The target is a DUF1579 domain-containing protein from Bacteroidota.

Target sequence: MNKLKSLTGKWEGEYTLGPEYESDEGKTFEFILDLIAENGTFVGKCIEREMSEQLVEPIIISGFWNEELISFTKQYPFSYYIDENGELVIDRTKEHPEIVYTGVYNSLSDCFSGDFEMVIESIPGSDCWIESVLTGKWLMKKMEIS

Starting binder sequence: FNLPDELERTVEDGDVTYYLFVRISLDDDGDLIAILDVVVVDPDGRISSYRKHIPLAAVPDAEEMNISDLMDYAFDLFLDVMRSR

Computed backbone of the complex, before any changes:
């Protein structure tokens, strides 16, 4: 029986801000995903410590996996930013841009890892458009429950 | 094309470095599109990332271009947009 290789369950991970975040590059944030998977797709919720004291609404996870490649989106229920004092400022009247996570399974380390990206701005051109993108890295391992 | 459907290149212009990656893909309608990723490193070492989308139907004489020609065309358009006054 391929015990995998269901994604159902809790996963602990971290994401690290990429170079586009300038002085915040390399900052790392922990998360837990609580996933329910069926037939190559999955949905779930994300818990992030920095947000948990202020969130009533869940951070939504939705994605797919084919035993080797994984792709999912993370959607905060609101727009937010960190102000000059390092404090979280939430704007519930605006939707946060969707964050796309992609990655692969590494059997040696028993984890998923990859990249995330977030499009934050579109700059129109006459025959094209340019997207401004923030990127970073991520990884997660399934939590040992038993 | 005689080359792979993707190409990487580094361009230095004074103290600014551009890391370019172009690839050919399909849009939602199944039409060919060129996607150029640009990572810009300015003189202070600050990094910005961009993604440019160009339908090949909008590229003059695209059928006569190899992947390097497409990258050059896409990068010139990128620079034109980013030089906005």
């Amino acid at each position: 029986m391929n015990k995998l290789k269901s994604l159902t369950g809790k996963w602990e991970g971290e994401y690290t801000l990429g170079p586009e975040y300038e002085s915040d590059e390399g900052k790392t944030f922990e998360f837990i995903l609580d996933l329910i998977a069926e037939n190559g797709t999955f949905v779930g919720k994300c818990i992030e410590r920095e947000m948990s004291e202020q969130l009533v609404e869940p951070i939504i996870i939705s994605g797919f996996w084919n035993e080797e490649l994984i792709s999912f989106t993370k959607q905060y229920p609101f727009s937010y930013y960190i102000d000059e004092n390092g404090e979280l400022v939430i704007d519930r009247t605006k939707e946060h841009p969707e964050i796309v996570y992609t990655g692969v399974y590494n059997s040696l380390s028993d984890c998923f890892s990859g990249d995330f990206e977030m499009v934050i701005e579109s700059i129109p051109g006459s025959d094209c458009w340019i997207e401004s993108v923030l990127t970073g890295k991520w990884l997660m391992k399934k939590m040992e429950i038993s | 094309f005689n080359l792979p459907d993707e190409l990487e290149r580094t361009v230095e212009d004074g103290d600014v470095t551009y890391y370019l990656f172009v690839r050919i893909s399909l849009d939602d309608d199944g039409d060919l599109i060129a996607i150029l990723d640009v990572v810009v490193v300015d003189p202070d070492g600050r990094i910005s990332s961009y993604r440019k989308h160009i339908p090949l139907a909008a590229v003059p004489d695209a059928e006569e271009m190899n992947i390097s020609d497409l990258m050059d065309y896409a990068f010139d358009l990128f620079l034109d947009v980013m030089r906005s006054r």

All structures and binding changes described here come from computer prediction, not from measurement.

The first mutant carries R51->L in the binder's fourth strand. The starting design has no reliably modelled position on the target, so R51 has no known partner. Is the edit likely to be harmful to binding? Yes, it is predicted to be harmful. The leucine mutant is not placed reliably either, so no contact can explain the loss.

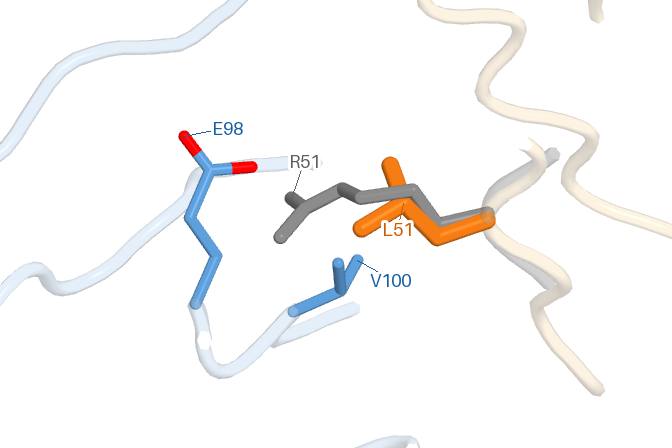
R51->L near target E98 and V100, with the old binder laid onto the new pose, the old side chain in gray, the new one in orange and target residues in blue. Only one of the repeated predictions is pictured each time, with dashes for its possible hydrogen bonds; the text counts only contacts that most of the models share.

F78->W enlarges an aromatic residue in the binder's helix, again with no trustworthy contacts to start from. How does binding shift, if at all? The prediction shifts downward. The binding mode stays uncertain, and the structure offers no reason for the drop.

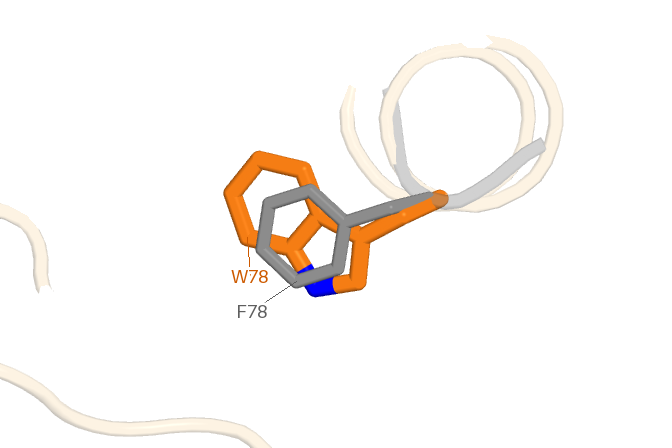
F78->W, with the old binder laid onto the new pose and no target residue close enough to draw.

Y50->K/A58->G/M82->F alters the fourth strand, a loop and the helix, at positions whose partners are likewise unknown. Is binding diminished in this mutant? Yes, predicted binding is diminished. The complex remains unsettled and no single edit can be blamed, so the starting design stays the parent.

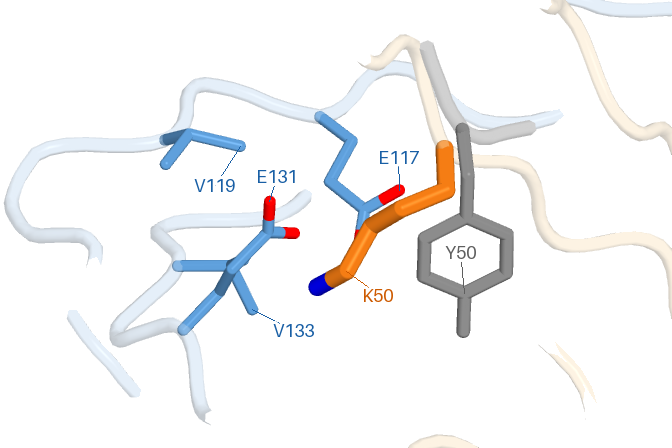
Y50->K near target E117, V119, E131 and V133, with the old binder laid onto the new pose.

S49->R puts a long, positively charged side chain on the fourth strand, in place of a serine with no established contacts. Does it reduce binding to the target? No, it increases predicted binding, and the binder now takes up a defined position. R49 lies against target E20 and V133, and its backbone hydrogen-bonds to that of V133, as in the pairing of two β-strands. A positive side chain near acidic E20 plausibly helps this arrangement settle. The mutant becomes the parent.

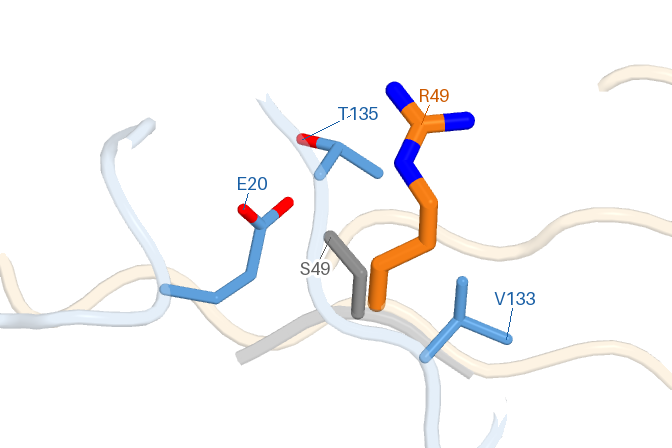
S49->R with target E20, V133 and T135.

Farther along that strand, H53 rests on target W129 and hydrogen-bonds to E131. Does H53->F improve complementarity at the interface? No, modelled binding is essentially unchanged. F53 touches both W129 and E131 and makes a backbone hydrogen bond with W129, but the bond to E131 is gone. The gains and the loss may roughly cancel. The parent keeps its histidine.

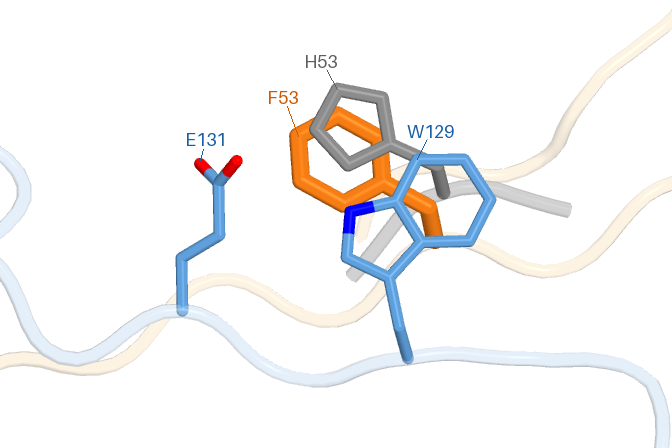
H53->F with target W129 and E131.

The next mutant is K52->Q/H53->F/R85->Q. In the parent, K52 lies against target C128 and I130, H53 meets W129 and E131, and the terminal R85 touches I123 and forms a salt bridge with E121. Would these edits likely compromise the binder's hold? Unlikely; the hold is predicted to tighten greatly.

Q52 keeps the lysine's neighbors, F53 sits on W129 and E131 with its backbone bond to W129, and Q85 keeps I123 but gives up the salt bridge. The binder's helix also gains contacts, L77 with target C128 and M82 with I130. Removing a charge beside the nonpolar C128 and I130 may let the helix close in, although this mutant cannot apportion the credit. All three edits pass into the new parent.

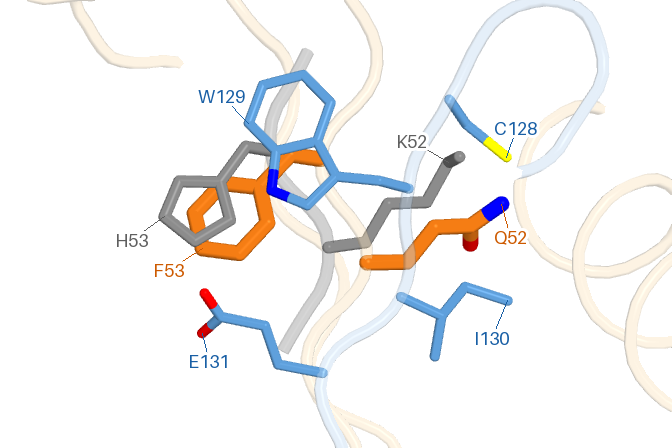
H53->F and K52->Q with target C128, W129, I130 and E131.

Binder M82 now leans from the helix onto target I123 and I130. Is M82->R likely to be harmful to binding? No, it is likely neutral. R82 finds no lasting partner, while binder R46 picks up a salt bridge with target E22. Either that bridge compensates or the methionine's contacts add little. M82 stays in the parent.

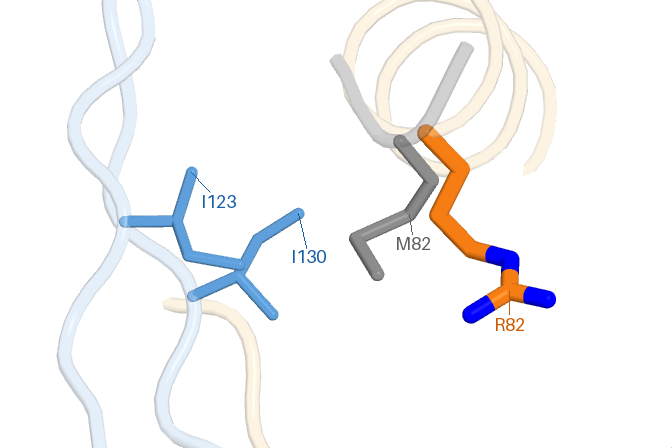
M82->R with target I123 and I130.

Q52->M/D69->E/Q85->R changes a glutamine next to target C128 and I130, a helix aspartate that makes no consistent contact, and the terminal glutamine beside I123. Which way does binding move, if it moves? It is predicted to stay about level. M52 and R85 meet the same residues as the glutamines they replace, and E69 still has no regular partner. With so little altered at the interface, the flat result is unsurprising.

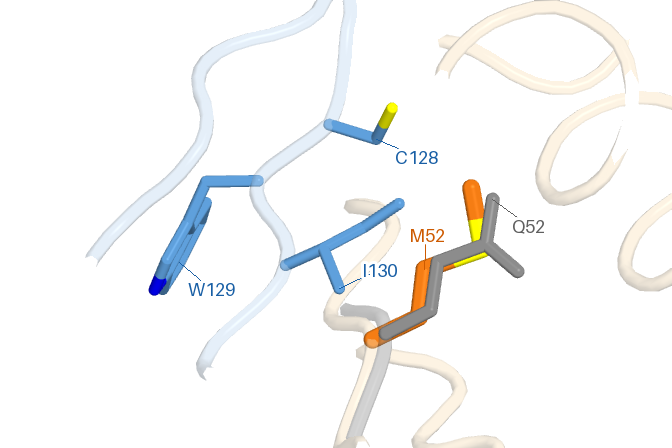
Q52->M with target C128, W129 and I130.

Q85->R on its own restores the original terminal residue, where the parent's glutamine touches target I123. Is binding diminished? No, it is undiminished in the prediction. R85 also touches I123, without recovering the salt bridge to E121. This suggests that R85->Q contributes little to the earlier large gain. Since H53->F alone is also neutral, K52->Q is the likeliest source, perhaps in concert with F53.

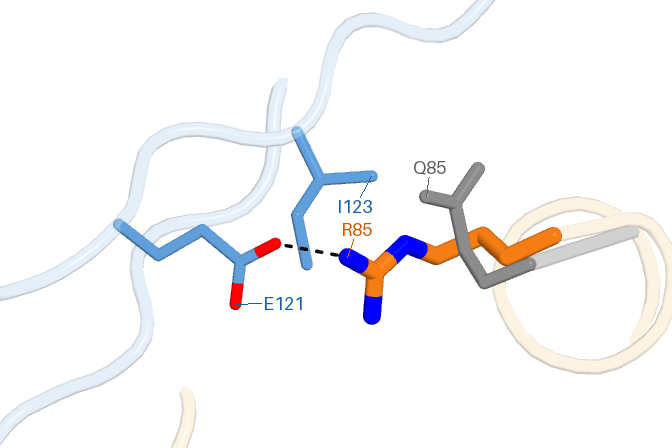
Q85->R with target E121 and I123.

In I47->M/V81->H/M82->F, the old strand residue I47 rests on target P19, while in the helix V81 meets I130 and M82 meets I123 and I130. Does this combination reduce binding? Yes, it reduces predicted binding. M47 and H81 keep their partners, but F82 makes no dependable contact and Q85 loses I123.

The end of the helix appears to fit less well. Because M82->R sheds the same methionine contacts without penalty, their loss is probably not the whole story. A polar histidine against I130 or a rigid ring at 82 could be responsible, and M47 is not ruled out.

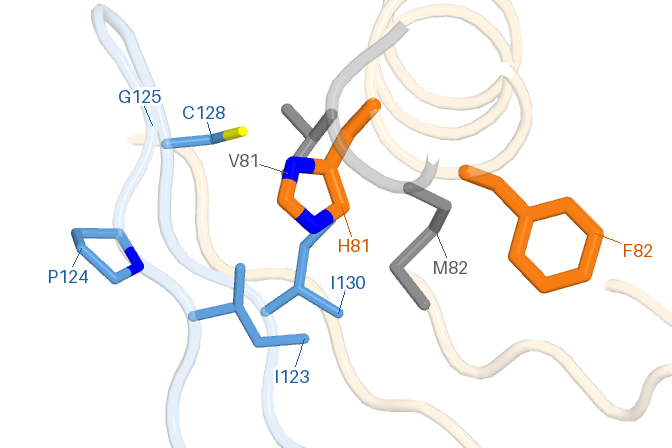
V81->H and M82->F with target I123, P124, G125, C128 and I130.

R49->S/F53->Y/F78->Y touches both ends of the interface. In the current parent, R49 forms a salt bridge with target E20 and pairs with V133, F53 lies on W129 and E131, and F78 meets I130. Do these edits improve complementarity? No, computed binding is about the same.

S49 retains the backbone bond to V133 and trades the salt bridge for a hydrogen bond to E20. Y53 keeps the phenylalanine's contacts and adds a hydrogen bond to E131, and Y78 stays on I130. The arginine that helps the starting design thus seems replaceable here, though the tyrosines could be masking a cost. The parent is unchanged.

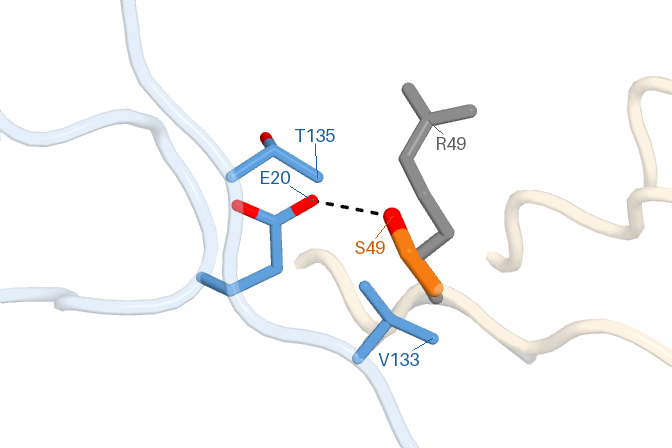
R49->S with target E20, V133 and T135.

Q52->M now comes alone, replacing the glutamine that lies against target C128 and I130. Would it likely compromise the hold? Unlikely; the predicted hold stays much the same. M52 touches the same residues. Glutamine and methionine differ in polarity but are both flexible and uncharged, which fits the idea that shedding the lysine's charge is what matters here.

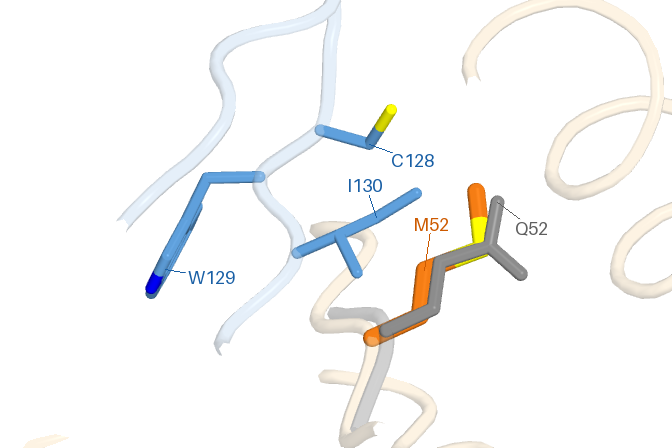
Q52->M with target C128, W129 and I130.

F78->V/V81->L/M82->I reshapes the helix face that covers target I130, where M82 also reaches I123. Is it likely to be harmful to binding? Yes, the predicted loss is large. V78 still meets I130 and L81 meets both I130 and G125, but I82 only grazes I130, and binder A58 loses target D127.

All the new side chains are hydrophobic, so shape is the more likely problem. The ring at 78 is gone, 81 is bulkier, and the β-branched residues at 78 and 82 are less favorable in a helix. Their separate effects cannot be told apart.

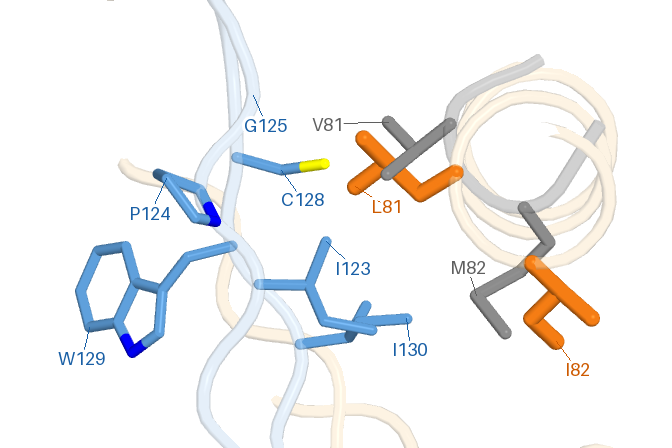
V81->L and M82->I with target I123, P124, G125, C128, W129 and I130.

L77->K brings a charge to a helix position that touches target C128. How does binding shift, if at all? No real shift is predicted. K77 contacts C128 and D127 and hydrogen-bonds to the backbone of S126, while binder Q52 loses C128. The lysine's hydrocarbon stem probably stands in for leucine while its tip reaches polar groups on the target loop. The parent retains L77.

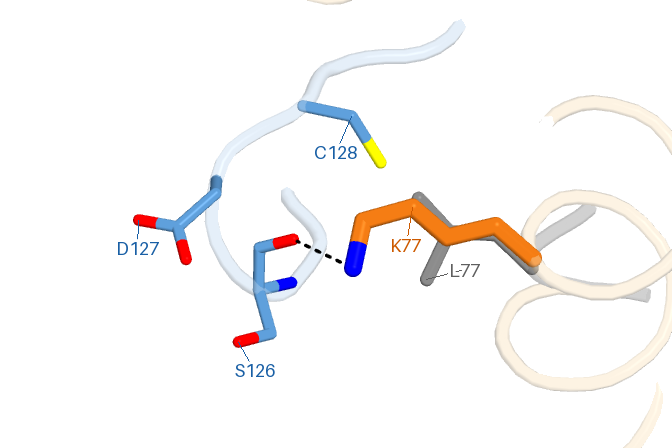
L77->K with target S126, D127 and C128.

Binder R51 forms a salt bridge with target E117 and a backbone hydrogen bond with E131. Is binding diminished in the R51->K mutant? No, it is expected to be undiminished. K51 preserves both interactions, which suggests that either long, positive side chain serves this acidic spot. With nothing gained, R51 remains.

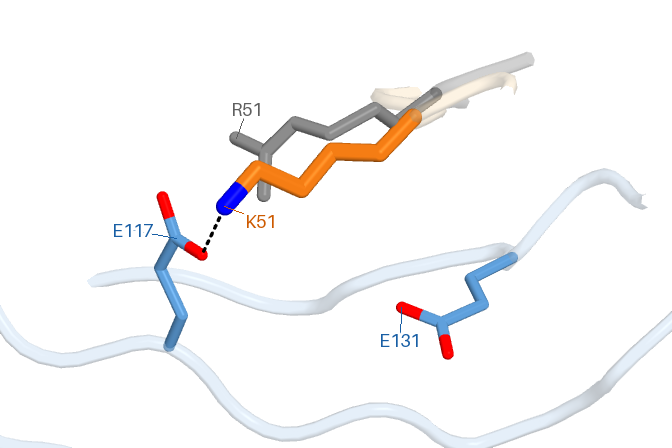
R51->K with target E117 and E131.

I33->V/R51->W/F78->Q changes a third-strand residue resting on target W129, the arginine paired with E117, and the helix ring on I130. Does it reduce binding? Yes, modelled binding falls. The shorter V33 no longer holds contact with W129, and Q78 only brushes I130. W51 keeps the backbone bond and lies against E117 and V133, but cannot form a salt bridge.

Elsewhere, binder V81 gains I123, but R49 loses its bridge to E20, A58 loses D127 and M82 loses I123. Weaker charge pairing and thinner nonpolar cover could both contribute, and no one edit is isolated.

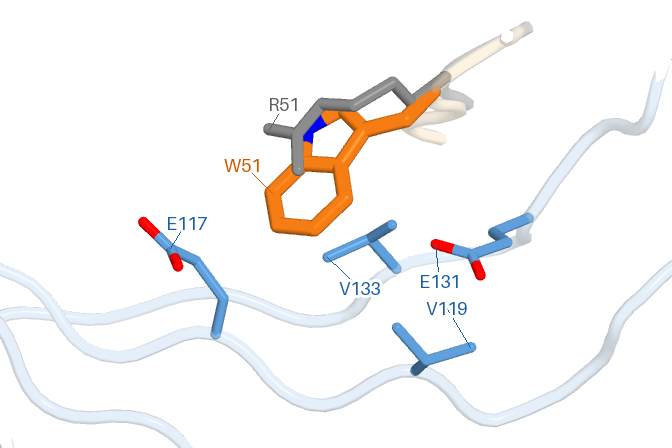
R51->W with target E117, V119, E131 and V133.

The best design overall is the parent carrying S49->R/K52->Q/H53->F/R85->Q. It has a confidently modelled interface and is predicted to bind far better than the starting design.

Final binder sequence: FNLPDELERTVEDGDVTYYLFVRISLDDDGDLIAILDVVVVDPDGRISRYRQFIPLAAVPDAEEMNISDLMDYAFDLFLDVMRSQ

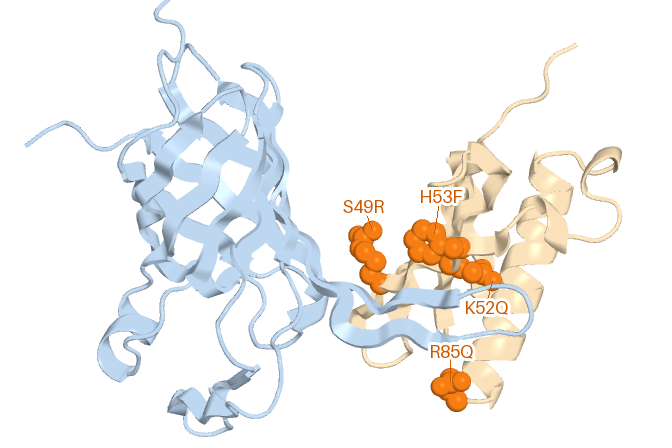
The final complex, with the target in pale blue, the binder in pale orange and the side chains that differ from the start as orange spheres.

Against this target, the predictions favor a binder strand that pairs with target W129 to V133, through backbone hydrogen bonds from positions 49, 51 and 53. Toward the acidic residues, they favor arginine or lysine at 51 for E117 and arginine at 49 for E20, although serine at 49 is tolerated in one mutant with an established interface. Position 52, beside C128 and I130, suits an uncharged glutamine or methionine. Position 53 accepts an aromatic ring on W129, which binder I33 and P55 also touch.

The helix supplies the other part of the interface by covering target I130, which strand residue Y50 also meets. The best predictions keep phenylalanine or tyrosine at 78 and a small valine at 81. Methionine at 82 can give way to arginine, and positions 77 and 85 also accept a positive charge.

The changes to avoid are less certain, because most come in combinations or in a binder with no settled position. Predicted binding falls in every mutant that removes the charge at 51, takes the ring from 78, enlarges 81, or puts phenylalanine or isoleucine at 82. Around I130, the predictions appear to favor side chains of the right shape over hydrophobicity alone.